# Reading a minibinder's interface, mutant by mutant

The target is a STAS/SEC14 domain-containing protein from Bacillales.

Target sequence: MLTFIPSRDESTIAVEFSGTTTKEDAEKLEQYVKERFGENQEFNIFAKMHDVDGTTLMGMAYGMKFDAKRWSQFRKFAVVTDLKWLEAVTELGKFLPGLEARHFDKGEEEAAWAWLMD

Starting minibinder: SGLGASFAQDEAAYRRLLPLFGYLMEPLLAPKAREVFRRVFRRALRERMTFDEMVELFIRSAEEEDAAERQ

Structures and outcomes alike are computed rather than measured, with each effect drawn from a comparison of predicted interfaces.

## The binder's outer helices, 1 and 4

Would the mutant with A62L and D66I bind the target less well than the starting design? Yes, it is predicted to bind less well, so the start remains the incumbent, the best design so far. Both substitutions make helix 4 greasier, but neither design can be placed reliably on the target, so contacts cannot explain the loss.

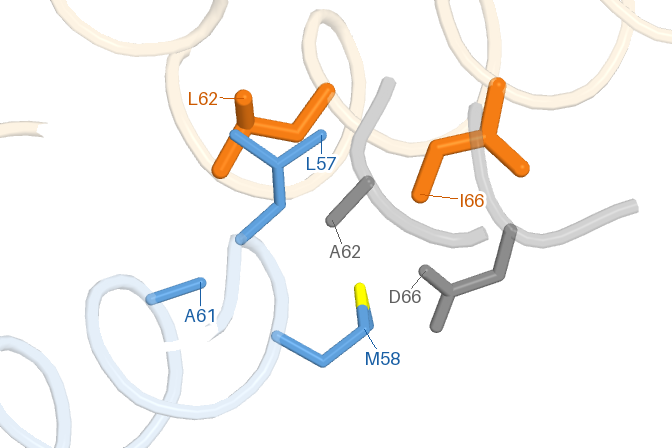
A62L and D66I near target L57, M58 and A61, with old side chains in gray, new ones in orange and target residues in blue. The close-ups each come from a single predicted structure, whose polar contacts are dashed; the text follows the consensus of the predictions, so the two can differ.

Do F51Y and F58W tend to improve or spoil binding? They seem to do neither in the prediction, and the incumbent stays. Both helix 4 positions remain aromatic while gaining a group that can donate a hydrogen bond, and the binder's placement remains uncertain.

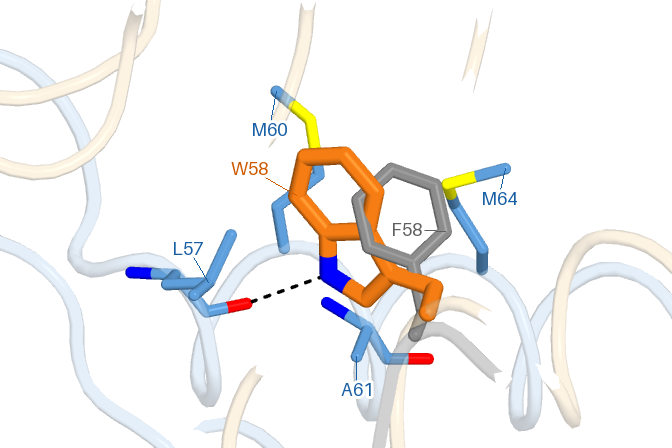
F58W beside target L57, M60, A61 and M64.

Plainly put, do S6F and A62L help or harm? They harm predicted binding and are dropped. A ring in helix 1 and a larger side chain in helix 4 still yield no dependable contacts. A62L has now appeared in two weaker mutants, though never alone.

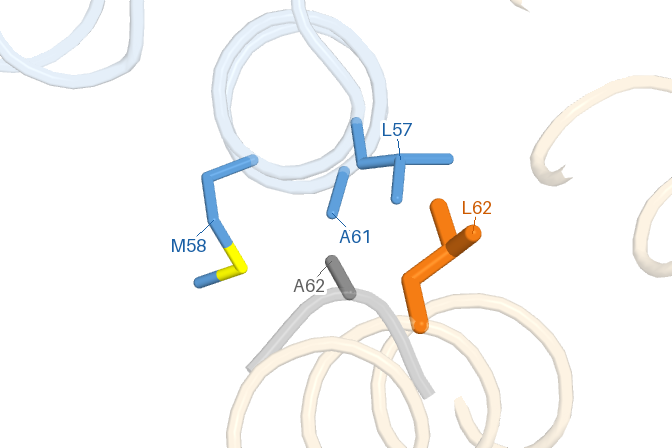
A62L beside target L57, M58 and A61.

Could S6Y give the binder a tighter hold? Yes, a far tighter predicted hold, and this mutant becomes the incumbent. The binder now has a well-defined placement, with Y6 resting against target P97. Aromatic rings stack well on proline, so tyrosine may supply an anchor that serine is too small to offer. Phenylalanine brings no such gain in the previous mutant, which could reflect either its missing hydroxyl or the accompanying A62L.

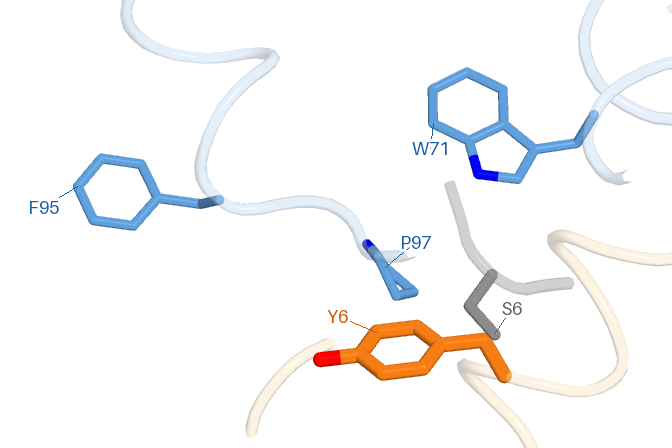
S6Y with target W71, F95 and P97.

## Around target L57 and M60

Would the mutant with A33E and F37L bind less well than the incumbent? No, it is expected to bind better, and both helix 3 substitutions carry forward. E33 meets target L57 as alanine did, and L37 inherits the contact with target M60. Elsewhere, binder S1 gains a hydrogen bond to the backbone of target A68, while binder L17 and M25 reach target F95 and M64, respectively. The pair may let the whole binder seat better.

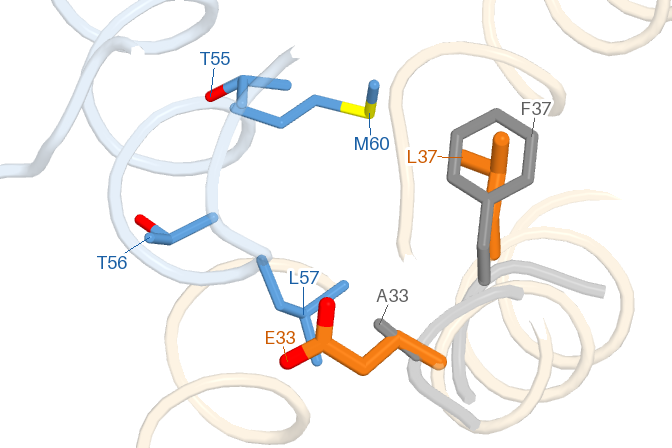
A33E and F37L with target T55, T56, L57 and M60.

Is binding likely to be improved or spoiled by L29W and E33I? It tends to be spoiled in the model, so neither is kept. Binder L29 lies against target T55, L57 and M60, whereas tryptophan keeps only M60, and I33 spreads from L57 across that patch. Binder F7 also leaves target L96, and binder L20 and F21 leave target L92, suggesting that the local rearrangement unsettles more distant packing.

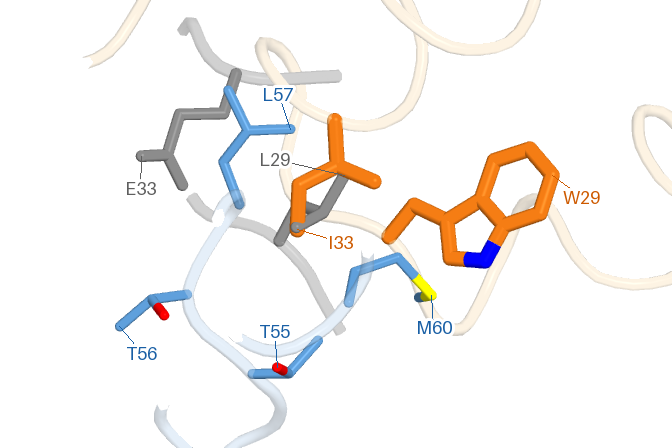
E33I and L29W with target T55, T56, L57 and M60.

Does F58W on its own help or harm? It harms computed binding, and F58 stays. Tryptophan keeps phenylalanine's contacts with target L57, M60, A61 and M64, and adds a hydrogen bond to the L57 backbone. Some new packing appears elsewhere, but binder S1 loses its hydrogen bond, and binder F21 and M25 lose target L96 and M64, respectively. The larger ring may shift the binder at a cost that its new bond cannot repay.

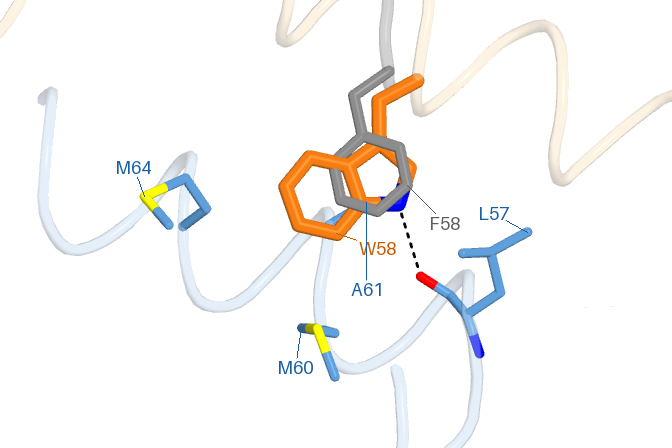
F58W among target L57, M60, A61 and M64.

## Around target L96

Could L17M tighten the binder's grip? No, the predicted grip stays similar, and the incumbent stands. In helix 2, leucine touches target F95, while methionine touches target L92 and L96 instead, and binder F21, M25 and L28 each shed some packing. This looks like a roughly even trade of hydrophobic contacts.

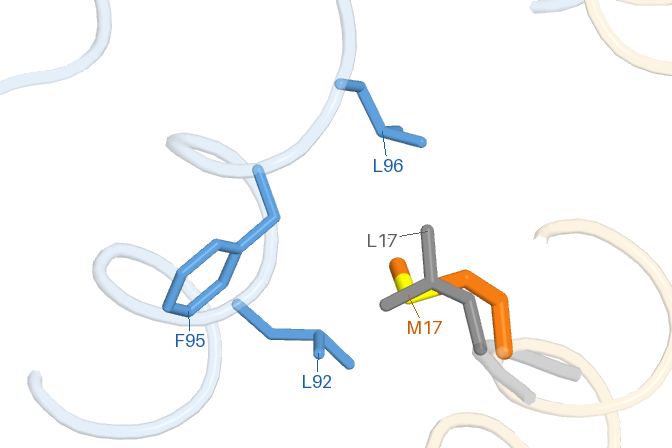
L17M with target L92, F95 and L96.

Would the L3V mutant bind less well than the incumbent? Yes, less well by prediction, so L3 is retained. Leucine in helix 1 leans on target W71, but the shorter valine only grazes target L96. Binder S1 comes away from target A68, and binder F7 from target L96. In this background, leucine's reach may help hold the start of the chain in place.

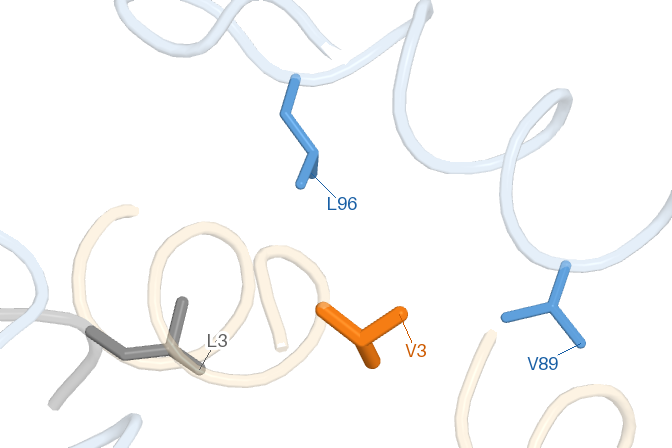
L3V near target V89 and L96, with the old binder overlaid on the new pose.

## The binder's central loop and the helices around it

Would you expect L28Y and I59V to improve or spoil binding? They tend to improve it in the model, and this mutant is the new incumbent. In the loop, Y28 keeps leucine's contacts with target G54 and W85 and its backbone hydrogen bond to target T55, but gives up target M60. V59 meets target A61, Y62 and K65 just as isoleucine did. Among other shifts, binder F21 moves from target L96 to M60 and M64, and binder L3 picks up L96. This repacking may explain the gain, which cannot be assigned to either substitution alone.

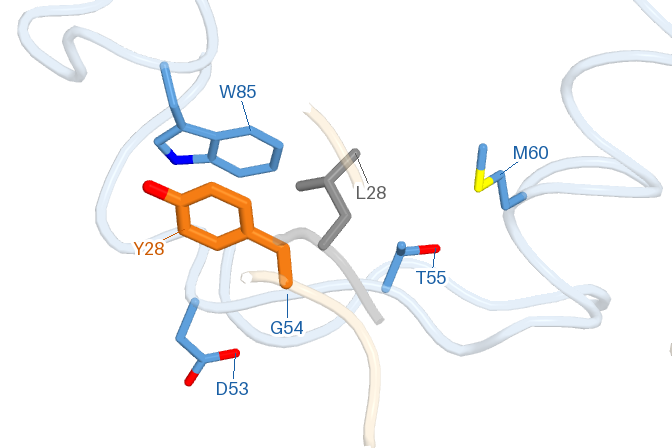
L28Y with target D53, G54, T55, M60 and W85.

Do Y6F and F41M help or harm? They harm predicted binding and are set aside. Binder Y6 now spans target L96 and P97, while phenylalanine meets only P97. Binder F41 brushes target M60 and M64, while methionine finds no lasting partner. Either the lost hydroxyl or the lost ring in helix 3 could be responsible.

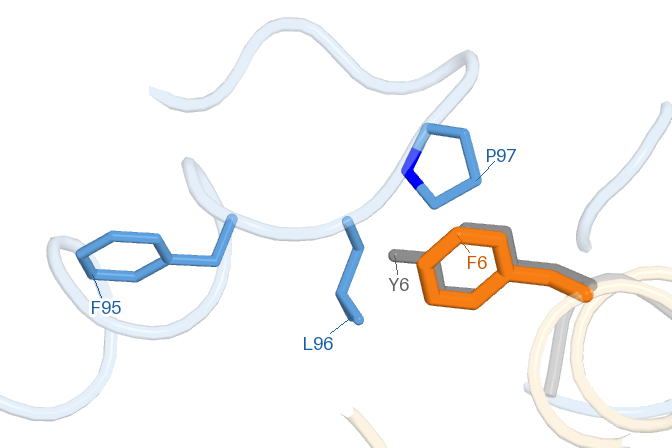
Y6F with target F95, L96 and P97.

Could Y28W and E63M give a firmer hold? No, the modelled hold is looser, and the incumbent remains. W28 keeps tyrosine's contacts and adds target D53. M63 stays on target M58 but loses glutamate's packing and hydrogen bond with target Y62, and binder L17 and F21 lose contacts too. Methionine is a poor replacement for a carboxylate as a hydrogen bond acceptor, though the bulkier loop residue may share the blame.

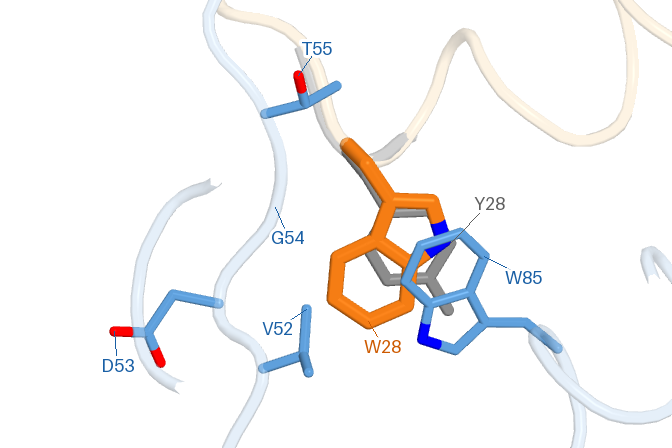
Y28W with target V52, D53, G54, T55 and W85.

Would the mutant with F21V and L29H bind more weakly than the incumbent? Yes, it is computed to bind more weakly, and neither substitution is kept. Binder F21 bridges target M60, M64 and L92, whereas valine merely skims M60 and L92. H29 keeps target T55 and L57 and adds M60, but puts a polar ring on a largely greasy patch. Both changes plausibly weaken hydrophobic packing.

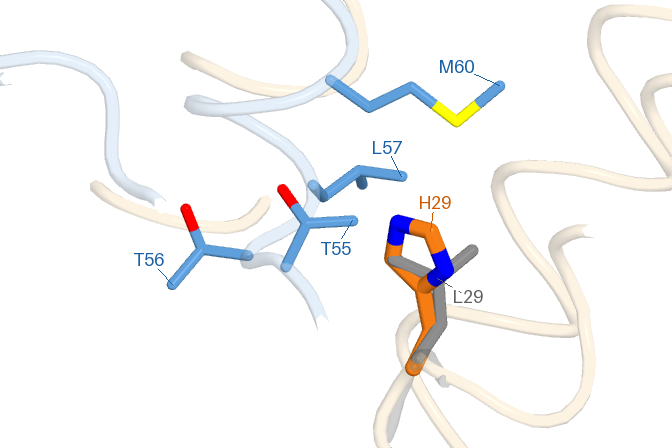
L29H with target T55, T56, L57 and M60.

Does pairing L3V with Y28Q tend to improve or spoil binding? It seems to do neither in the prediction, so the incumbent stays. This time V3 holds on to target W71, though it loses target L96. Q28 preserves the contacts with target G54 and W85 and the backbone bond to target T55, suggesting that the position does not require a ring. Valine's cost may depend on its background, or glutamine may offset it.

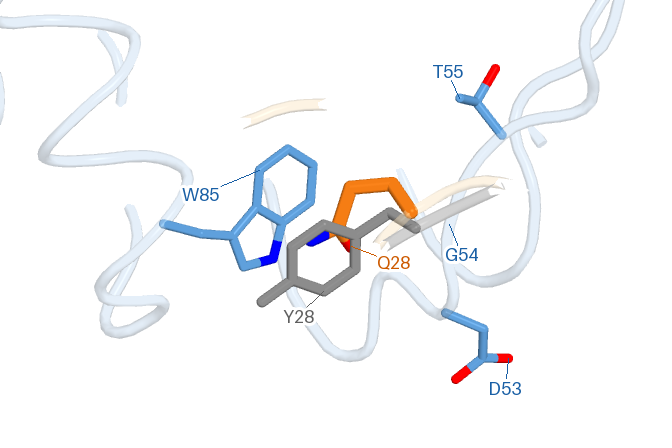
Y28Q with target D53, G54, T55 and W85.

## The binder's helices 2, 3 and 4

Is Y23R a help or a harm? Neither, really, as far as predicted binding goes, and Y23 is retained. Neither tyrosine nor arginine at this helix 2 position touches the target consistently, which probably explains why the added charge matters so little.

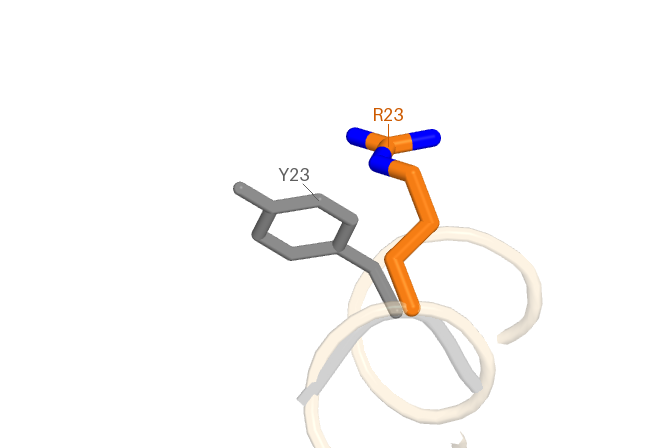
Y23R, with no target residue near enough to be drawn.

Could E33T and F58W strengthen the binder's hold? No, the predicted hold is far looser, and both are rejected. In the incumbent, E33 lies against target T56 and L57 and hydrogen bonds to the L57 backbone. The shorter threonine keeps only the L57 packing. W58 loses target L57 altogether, and binder L3, F21 and Y28 also lose contacts. F58W is already unfavorable alone in an earlier background, and losing glutamate's bond may compound the damage.

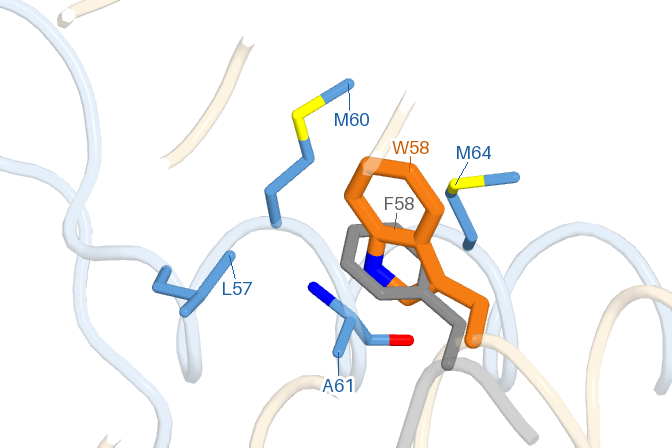
F58W with target L57, M60, A61 and M64.

## The whole interface

The best design of the series carries S6Y, L28Y, A33E, F37L and I59V. Its interface is confidently modelled, and it is predicted to bind far better than the start.

Final minibinder: SGLGAYFAQDEAAYRRLLPLFGYLMEPYLAPKEREVLRRVFRRALRERMTFDEMVELFVRSAEEEDAAERQ

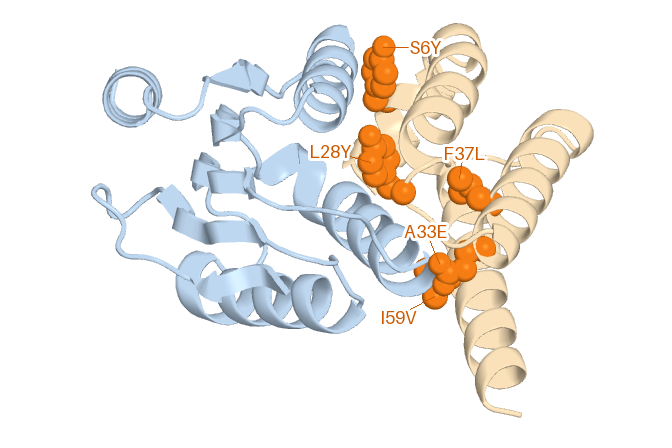
The final complex, with the target in pale blue, the binder in pale orange and side chains that differ from the start as orange spheres.

The predictions favor broad hydrophobic coverage of this target. Binder L37, F51, V55, F58 and V59 line the target's helical stretch from L57 to A68. Binder L17, L20 and L24 cover the target's stretch from A88 to L96, and the ring of binder F21 bridges the two surfaces. The clearest single preference is tyrosine at binder position 6, against target L96 and P97. Leucine is the safer choice at position 3, beside target W71.

Hydrogen bonds complete the modelled fit. Glutamates at binder positions 33 and 63 bond to the target's L57 backbone and to its Y62, respectively, although their support comes only from paired substitutions. Binder position 28 keeps its backbone bond to target T55 with every side chain tried, and the best design has tyrosine there. Position 17 tolerates methionine, and position 23 tolerates arginine.

The predictions disfavor tryptophan at binder position 58 once the binder is seated. Less certainly, because the substitutions come in pairs, they disfavor shrinking F21, replacing L29 with a ring, enlarging A62 or giving up either glutamate. On this target they favor side chains that fit their own patch while leaving the rest of the interface well packed.